Side-chain replacements in an antibody Fv against a GIY-YIG domain protein

The most distinctive residue of this site was a glycine on the exposed face of a helix, where the lack of a side chain leaves the backbone open among bulky and charged neighbours. It belonged to the target, a GIY-YIG domain-containing protein from the Terrabacteria group. All structures and outcomes here were computed, and none was confirmed by experiment.

Target sequence: MIDTLHYVYIVRCKDDTLYTGYTTNVERRVAMHNAGKGARYTRARLPVVLMMSWQFASKGDALRTEYALKRYPRSQKLRLLASPDLLTQAMSVTDCTLE

Starting Fv: VH: QVQLQESGPGLVKPSQTLSLTCSFSGFSLSSDGFVAGWIRQPSGKGLEWLAHIYASDNTDYNPSLKSRLTISKDTSKNQVSLKITSVTAADTAVYFCAHISIMRFYFDYWGQGTLVTVSS VL: DIQMTQSTSSLSASVGDRVTITCRASQSINKRLNWYQQKPGKAVKLLIYYASKLQSGVPSRFSGSGSGTDYTLTISSLQQEDFATYFCQQELSDAWTFGQGTKLEIK

Here is the predicted structure of the unmutated complex.
């Protein structure tokens, strides 16, 4: 059992765009973004505000989720922010029918 | 079509570092959504997963071997590499590289394998 | 580590037989299990993923089932080309592990 926890998160940028990322420490990662030490996308759009994070026991599952979420259109990301359990439901179906 | 080709030294002396390279064709390592990994098989024995590396450069290692393993990728050369330090005869095996789709976490393309012998 | 056990190391059967190969995990893996076929001199081939889903290009005589800790691979009518070693592999944990393999010999 890996005792490190893994997170996928969404931040809202200054220009109201949404950025999805992966980290093992959400607070530290958001602070790095706001210090201008994060991704180039967010550095151009500071400050960022944490909107949601999801926790995973497995690094692989978190990275899979990040990959999928980055491909969501804005409207679907907004649905997740309004109803966080939707991601858990979608990802608890571990069947790769998302083709 | 994705193809993988292992390249290795064939013969390595005990205590030295084994270096392996996997060259990809039909697929770019600058892409997102992949995982690349290394598996080995000693003669007449089963498969042992060694390590994998994500497109993001995150890595996972077999815990029993972690202190001796380093996996890396070079997107400009379209190659993934594995180093195993302090080798012994127990490291004699056929070494395979493989491609993994991040969405499904199974080895979907395998190389042909390259034999590495550690001779005392 | 999640250990994968294939209790039968070698199995003999005739062409046309129904063959079942078993795999047991040391803890529940929630169908996060794959089956592979290995023939001498050939690249390893994925047969089944997520316990029961058939990989593209794999003949329909192959099927998988199971849940929790117990999983099976079934070949409904054995063919000459099915002579191979079969491995299960779990992908629930980041430290992926394989069963020891079951060698299928054709009588």
């Amino acid at each position: 059992m890996i005792d490190t926890l893994h997170y996928v998160y969404i931040v809202r940028c200054k220009d109201d765009t949404l950025y999805t990322g992966y980290t093992t420490n959400v607070e530290r990662r958001v602070a790095m973004h706001n210090a201008g030490k994060g991704a180039r996308y967010t550095r151009a759009r500071l400050p960022v505000v944490l909107m949601m994070s999801w926790q995973f026991a497995s690094k692989g599952d978190a990275l899979r989720t990040e990959y999928a979420l980055k491909r969501y259109p804005r409207s679907q990301k907004l649905r997740l922010l309004a109803s966080p359990d939707l991601l858990t439901q979608a990802m608890s179906v571990t069947d790769c029918t998302l083709e | 079509q994705v193809q993988l080709q292992e390249s290795g030294p064939g013969l390595v002396k005990p205590s030295q570092t084994l270096s392996l390279t996997c060259s990809f064709s039909g697929f770019s390592l600058s892409s997102d959504g992949f995982v690349a990994g290394w598996i080995r098989q000693p003669s007449g024995k089963g498969l042992e997963w060694l390590a994998h590396i994500y497109a993001s450069d995150n890595t996972d290692y077999n815990p029993s071997l972690k202190s001796r393993l380093t996996i890396s990728k070079d997107t400009s050369k379209n190659q993934v590499s594995l180093k195993i330090t302090s080798v012994t005869a127990a490291d004699t095996a056929v070494y395979f590289c493989a491609h993994i789709s991040i969405m499904r976490f199974y080895f979907d393309y395998w190389g042909q394998g390259t034999l590495v012998t550690v001779s005392s | 580590d999640i250990q994968m056990t294939q209790s039968t190391s070698s199995l003999s059967a005739s062409v046309g037989d129904r063959v079942t190969i078993t795999c047991r995990a040391s803890q529940s893996i929630n169908k996060r299990l794959n089956w592979y076929q290995q023939k001498p001199g050939k690249a390893v081939k994925l047969l089944i993923y997520y316990a029961s889903k058939l990989q593209s290009g794999v003949p329909s005589r192959f099927s998988g089932s199971g849940s929790g800790t117990d999983y099976t691979l079934t070949i409904s009518s054995l063919q000459q080309e099915d002579f191979a070693t079969y491995f299960c592999q779990q992908e629930l944990s980041d430290a992926w592990t394989f069963g020891q393999g079951t060698k299928l010999e054709i009588k």

Numbering runs sequentially along each chain and follows no antibody scheme. In the starting model, that glycine, target Gly60, lay against heavy-chain Tyr54 and Phe105. Heavy-chain Asn58, Ile102 and Met103 covered the adjoining patch of target Leu63, Arg64 and Tyr67. Salt bridges joined heavy-chain Asp32 to target Arg71, heavy-chain Asp60 to target Lys59, and light-chain Arg32 to target Asp61. Each variant was built on and compared with the best design so far, the incumbent.

1. Heavy-chain Tyr54Asp + Met103Pro was predicted to diminish binding severely. Tyr54 in CDR-H2 had covered target Gly60 and Leu63, while Met103 in CDR-H3 had rested against target Arg64 and Tyr67. The variant could not be placed reliably on the target. Aspartate removes a broad packing surface and proline restricts a loop's backbone, so either replacement could have been responsible.

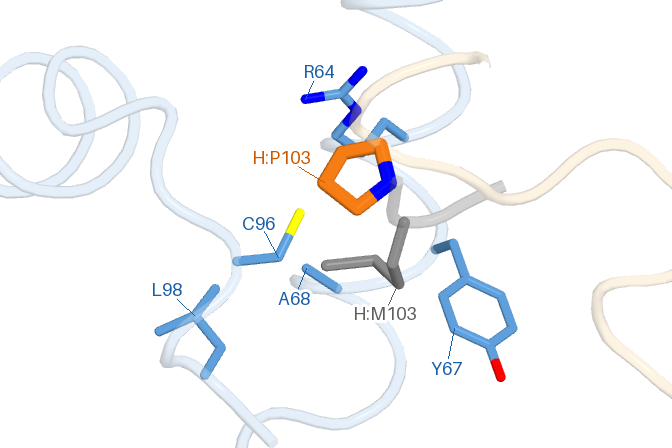
Heavy-chain Met103Pro is overlaid on the earlier pose near target Arg64, Tyr67 and Ala68, with the old side chain gray, the new one orange and target residues blue. The close-ups each come from a single predicted structure, whose polar contacts are dashed; some don't hold up in repeat predictions, and the text doesn't count them.

2. Light-chain Tyr50Leu left the modelled interface essentially unchanged. Neither residue made a lasting contact with the target from this CDR-L2 position, which suggests that the aromatic ring contributed little. The starting design remained the incumbent.

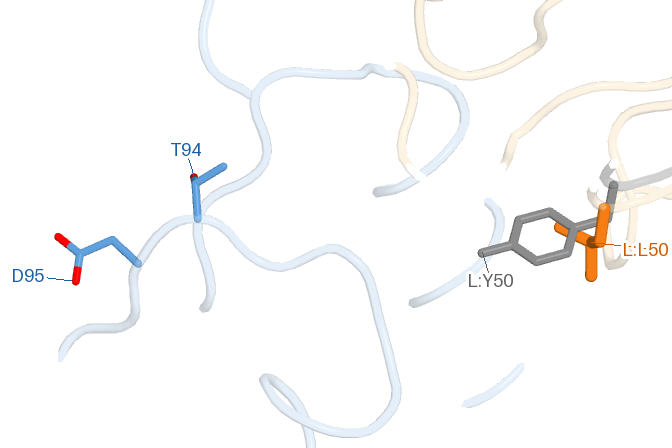
Light-chain Tyr50Leu is shown with target Thr94 and Asp95.

3. With heavy-chain Ser56Ile, the modelled interface deteriorated sharply. This CDR-H2 serine had only grazed target Leu63. Isoleucine might seem a natural partner for a leucine, but no dependable arrangement of the complex emerged. The bulkier, branched side chain may have crowded the site or disturbed the loop.

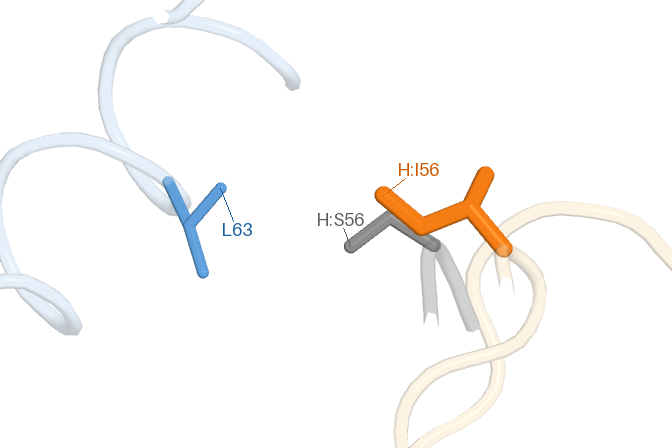
Heavy-chain Ser56Ile is overlaid on the earlier pose beside target Leu63.

4. Heavy-chain Tyr54Glu greatly diminished predicted binding. The ring that had lain over target Gly60 and Leu63 was gone, and the Fv's position became uncertain. A carboxylate is costly to shield from water and probably made a poor cover for leucine and bare backbone. Here a change at heavy-chain position 54 was enough to do the damage alone.

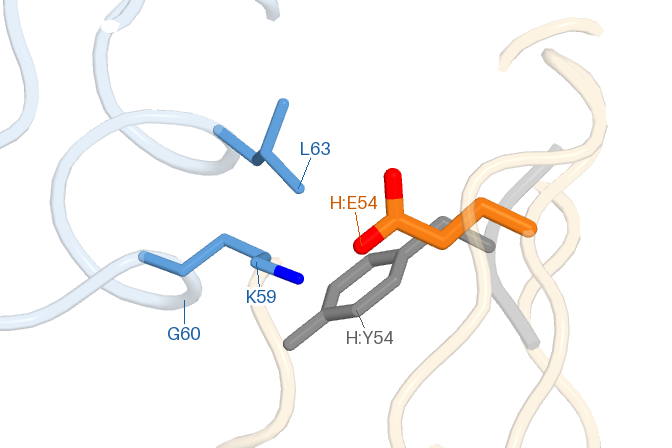
Heavy-chain Tyr54Glu is overlaid on the earlier pose with target Lys59, Gly60 and Leu63.

5. Heavy-chain Asp60Asn was predicted to boost binding. In CDR-H2, the salt bridge to target Lys59 gave way to a glancing contact. Elsewhere, the backbone of heavy-chain Met103 gained a hydrogen bond to target Arg64, while heavy-chain Ile102 lost its packing against target Leu63 and Arg64. A salt bridge does not always repay the cost of stripping water from its charges, so the neutral amide and the adjusted CDR-H3 contacts may have been the better trade. This variant became the incumbent.

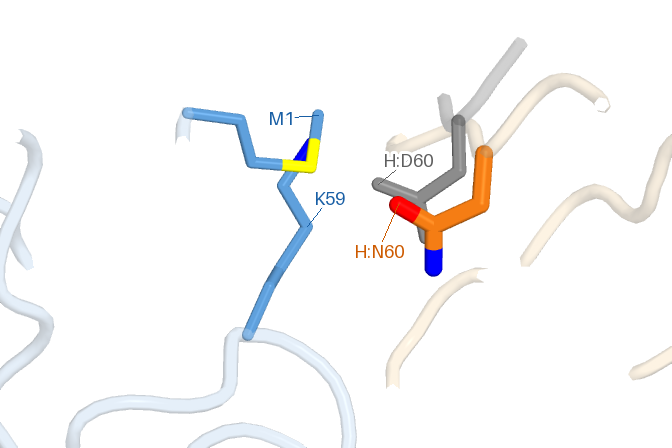
Heavy-chain Asp60Asn appears with target Met1 and Lys59.

6. Heavy-chain Ile102Leu made the modelled interface deteriorate badly. In the incumbent, this CDR-H3 isoleucine leaned on target Tyr67; with leucine, the complex was too uncertain for contacts to be assigned. The two side chains match in size and differ in where they branch, so the position probably depended on shape as well as hydrophobicity.

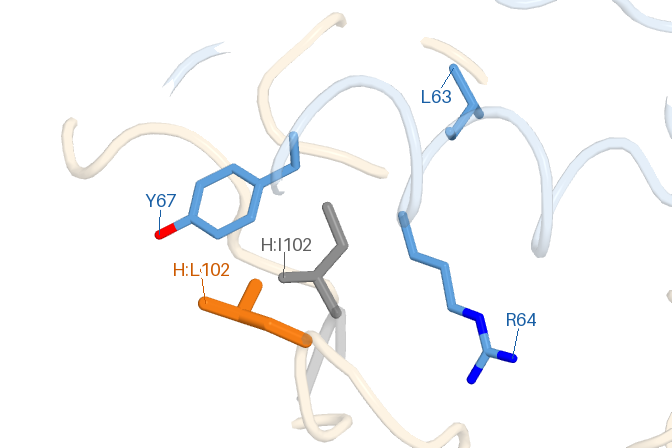
Heavy-chain Ile102Leu is shown with target Leu63, Arg64 and Tyr67.

7. Light-chain Arg32Lys diminished predicted binding. The CDR-L1 arginine had formed a salt bridge with target Asp61 despite sitting near the positive charge of target Arg64. Lysine kept that unfavourable neighbour and lost the bridge. Arginine's longer reach and broad guanidinium group were probably needed to engage the aspartate.

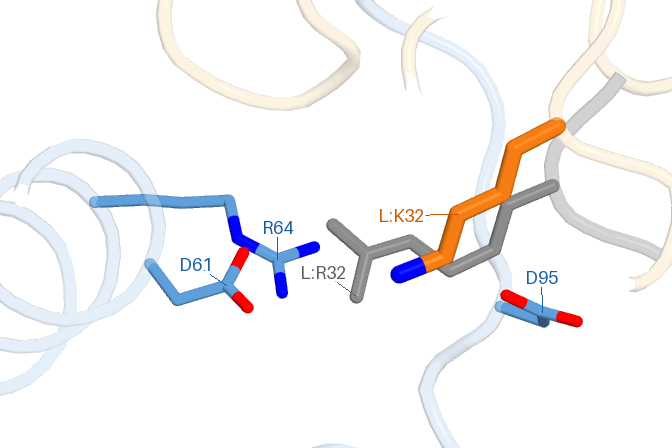
Light-chain Arg32Lys is drawn with target Asp61, Arg64 and Asp95.

8. With heavy-chain Tyr54Gln, predicted binding diminished steeply. The incumbent's tyrosine rested against target Leu63, whereas the glutamine variant found no trustworthy placement. Since glutamine is neutral, negative charge could not be the whole explanation for the earlier results at this position. Loss of the ring was the likelier common cause.

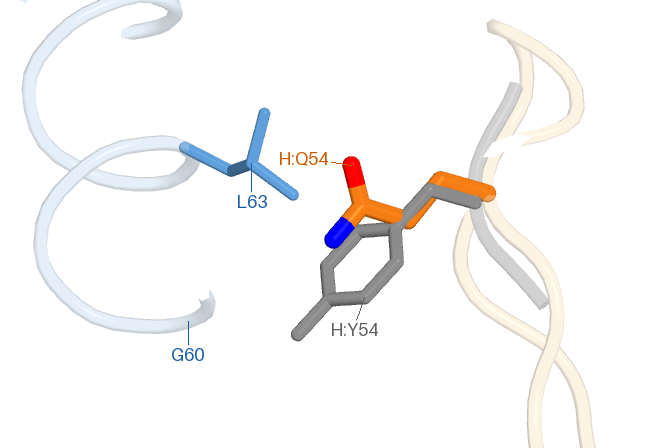
Heavy-chain Tyr54Gln is overlaid on the earlier pose near target Gly60 and Leu63.

9. Heavy-chain Ser101Asp improved the modelled interface greatly. Neither serine nor aspartate touched the target consistently from this CDR-H3 position, so the contacts did not explain the gain. The new charge may have complemented a site bearing Lys59, Arg64 and Arg71 from a distance, or helped to hold the loop in shape. It was carried forward alongside heavy-chain Asn60.

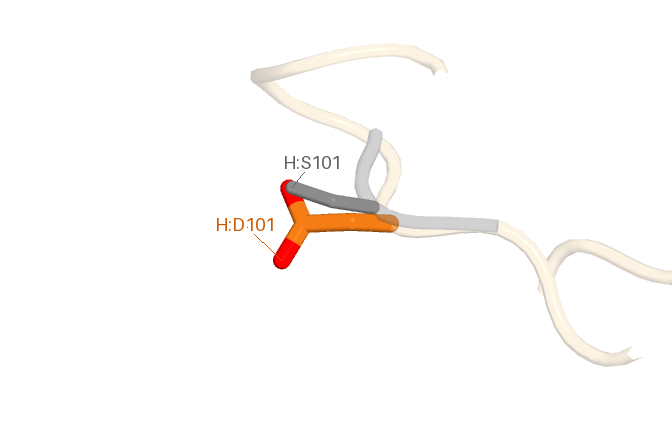
Heavy-chain Ser101Asp is shown with no target residue near enough to draw.

10. Heavy-chain Ser31Asp + Phe105Tyr boosted predicted binding. Position 31 in CDR-H1 had no stable target contact before or after. In CDR-H3, Tyr105 preserved the phenylalanine's packing against target Gly60 and Arg64 and added a hydrogen bond to the Gly60 backbone, a natural use for its hydroxyl. Light-chain Glu91 also gained a salt bridge to target Arg64. The tyrosine offered the more visible explanation, but neither replacement was tested alone. Both entered the incumbent.

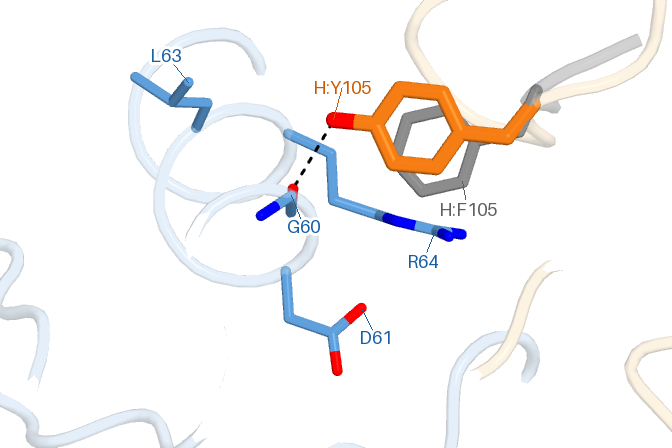
Heavy-chain Phe105Tyr appears with target Gly60, Asp61, Leu63 and Arg64.

11. With heavy-chain Tyr105Trp, the modelled interface deteriorated. Tryptophan still covered target Gly60 and Arg64, but the hydrogen bond to the glycine backbone disappeared, as did the bridge from light-chain Glu91 to target Arg64. A new hydrogen bond between the heavy-chain Ile102 backbone and that arginine apparently did not compensate. A well-placed hydroxyl seemed to matter more here than a larger ring.

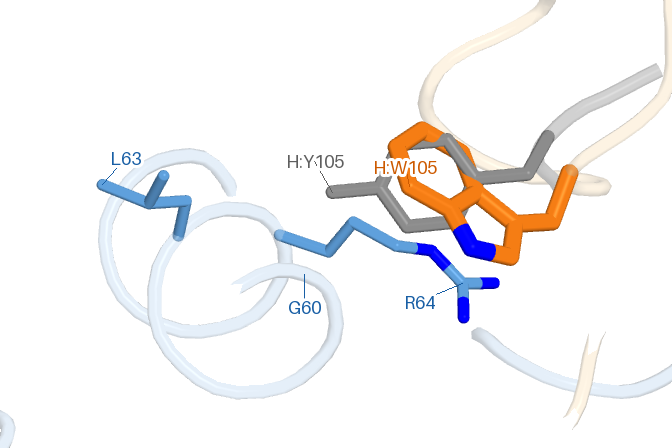
Heavy-chain Tyr105Trp is drawn with target Gly60, Leu63 and Arg64.

12. Light-chain Asn30Gln made no appreciable difference to predicted binding. It lengthened a CDR-L1 amide side chain by one carbon, and neither version engaged the target persistently. The incumbent kept its asparagine.

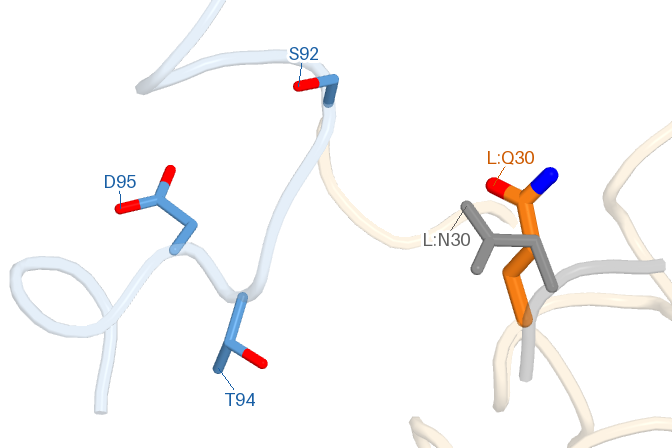
Light-chain Asn30Gln is shown with target Ser92, Thr94 and Asp95.

13. Heavy-chain Tyr54Leu was predicted to diminish binding by a wide margin. Leucine still made contact with target Leu63, but the salt bridge between light-chain Glu91 and target Arg64 was lost. Hydrophobic contact alone therefore seemed insufficient. Taken with the aspartate, glutamate and glutamine variants, this suggested that tyrosine's flat ring, and possibly its hydroxyl, helped to seat the Fv against the helix.

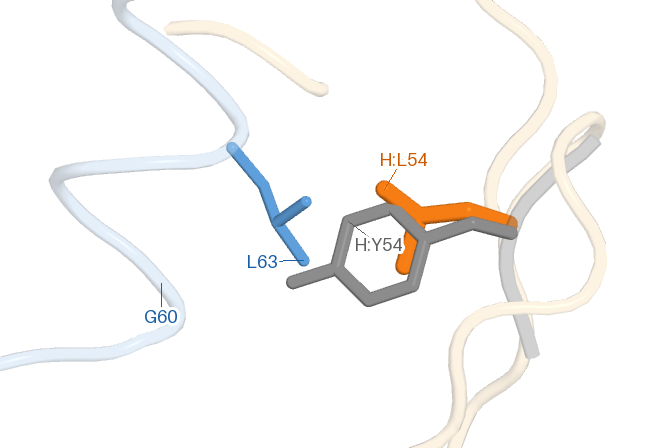
Heavy-chain Tyr54Leu appears beside target Gly60 and Leu63.

14. Heavy-chain Asp32Phe + Asn58Leu caused a large deterioration of the modelled interface. In CDR-H1, phenylalanine kept the contact with target Tyr67 and reached target Lys70, but gave up the salt bridge to target Arg71. In CDR-H2, Asn58 had hydrogen-bonded to target Lys59 and lain against both it and Leu63; leucine instead met target Tyr22 and Leu63. The Fv also shifted on the target. Losing these polar anchors together may have let it slide, though this variant could not separate their effects.

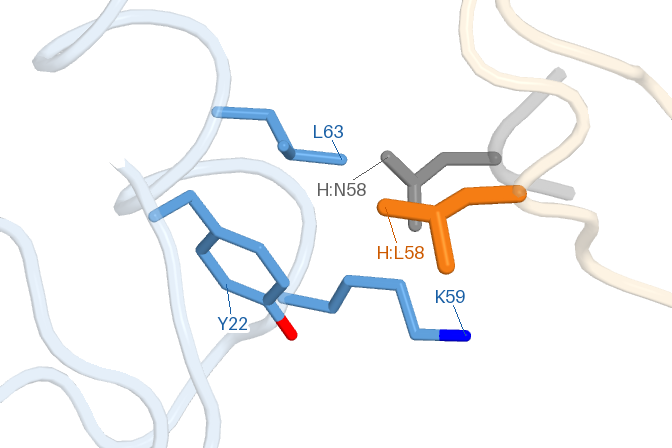
Heavy-chain Asn58Leu is shown with target Tyr22, Lys59 and Leu63.

15. After heavy-chain Tyr106Asp, the modelled interface held about level, and the incumbent stood. Although this CDR-H3 position adjoined heavy-chain Tyr105, neither side chain kept in contact with the target. Extra negative charge in the loop was evidently no general benefit, which suggests that the gain from heavy-chain Asp101 depended on its location.

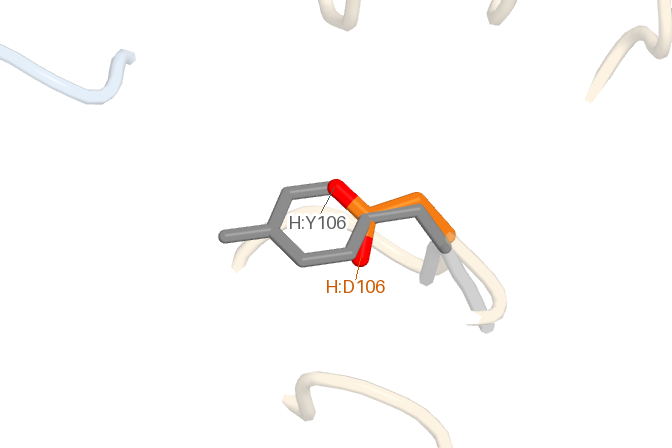
Heavy-chain Tyr106Asp is shown with no target residue within drawing range.

16. Heavy-chain Asn58Met + light-chain Tyr50Phe strongly diminished predicted binding. Methionine retained neither the asparagine's hydrogen bond to target Lys59 nor its packing against Lys59 and Leu63, and the Fv moved to a different position. Light-chain residue 50 lacked a lasting target contact in either form. Its earlier tolerance of leucine made the methionine the likelier cause, although that was not isolated.

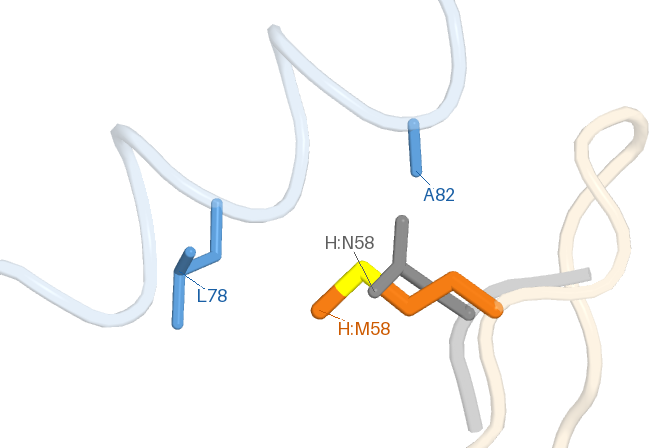
Heavy-chain Asn58Met is shown near target Leu78 and Ala82, with the earlier binder overlaid on the new pose.

17. Heavy-chain Asn58Leu on its own was predicted to diminish binding. Leucine again lay against target Tyr22 and Leu63 and let go of target Lys59, so the new nonpolar contact apparently could not replace the amide's hydrogen bond. The loss was smaller than in variant 14, implying that heavy-chain Asp32Phe had added to the damage there.

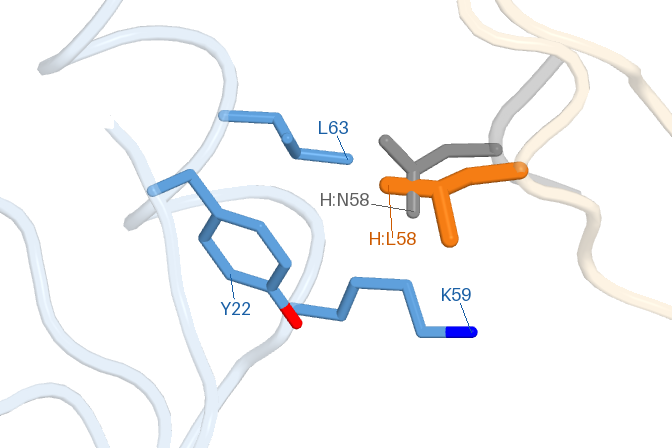
Heavy-chain Asn58Leu is drawn among target Tyr22, Lys59 and Leu63.

The best design overall was variant 10, carrying heavy-chain Ser31Asp + Asp60Asn + Ser101Asp + Phe105Tyr. Its interface was modelled with confidence and was greatly improved over the start.

Final Fv: VH: QVQLQESGPGLVKPSQTLSLTCSFSGFSLSDDGFVAGWIRQPSGKGLEWLAHIYASDNTNYNPSLKSRLTISKDTSKNQVSLKITSVTAADTAVYFCAHIDIMRYYFDYWGQGTLVTVSS VL: DIQMTQSTSSLSASVGDRVTITCRASQSINKRLNWYQQKPGKAVKLLIYYASKLQSGVPSRFSGSGSGTDYTLTISSLQQEDFATYFCQQELSDAWTFGQGTKLEIK

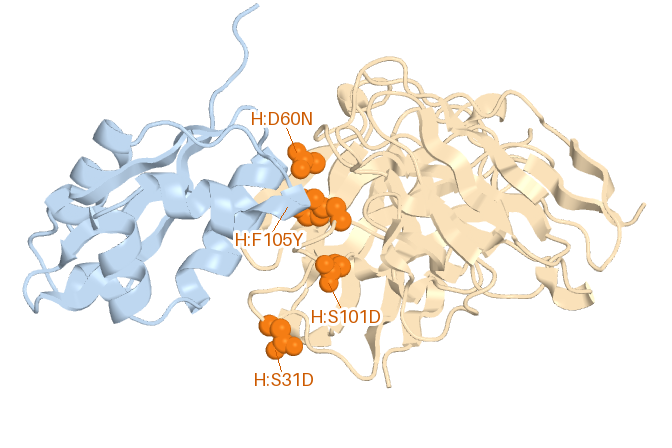
The whole final complex is shown with the target pale blue, the binder pale orange and the side chains that differ from the start as orange spheres.

The predictions favoured a binder that covered the target helix around Gly60 with closely fitting side chains. On the heavy chain, that meant tyrosine at 54 against target Leu63, tyrosine at 105 to cover target Gly60 and Arg64 and bond to the glycine's backbone, and isoleucine at 102 against target Tyr67. Heavy-chain Met103 completed this patch, touching target Ala68 and offering its backbone to target Arg64.

Around that centre, the favoured design matched the target's polar groups. Heavy-chain Asn58 and the Thr59 backbone hydrogen-bonded to target Lys59, and light-chain Asp94 to the backbone of target Lys59 and Gly60. Heavy-chain Asp32 paired with target Arg71, light-chain Arg32 with target Asp61, and light-chain Glu91 with target Arg64. The predictions also preferred a neutral amide at heavy-chain 60 and an aspartate at heavy-chain 101, though neither made substantial contact; the separate value of heavy-chain Asp31 remained unknown.

The changes to avoid, by these predictions, were non-aromatic residues at heavy-chain 54, hydrophobic replacements at heavy-chain 56 and 58, and seemingly conservative swaps that altered reach or shape: leucine at heavy-chain 102, tryptophan at heavy-chain 105 and lysine at light-chain 32.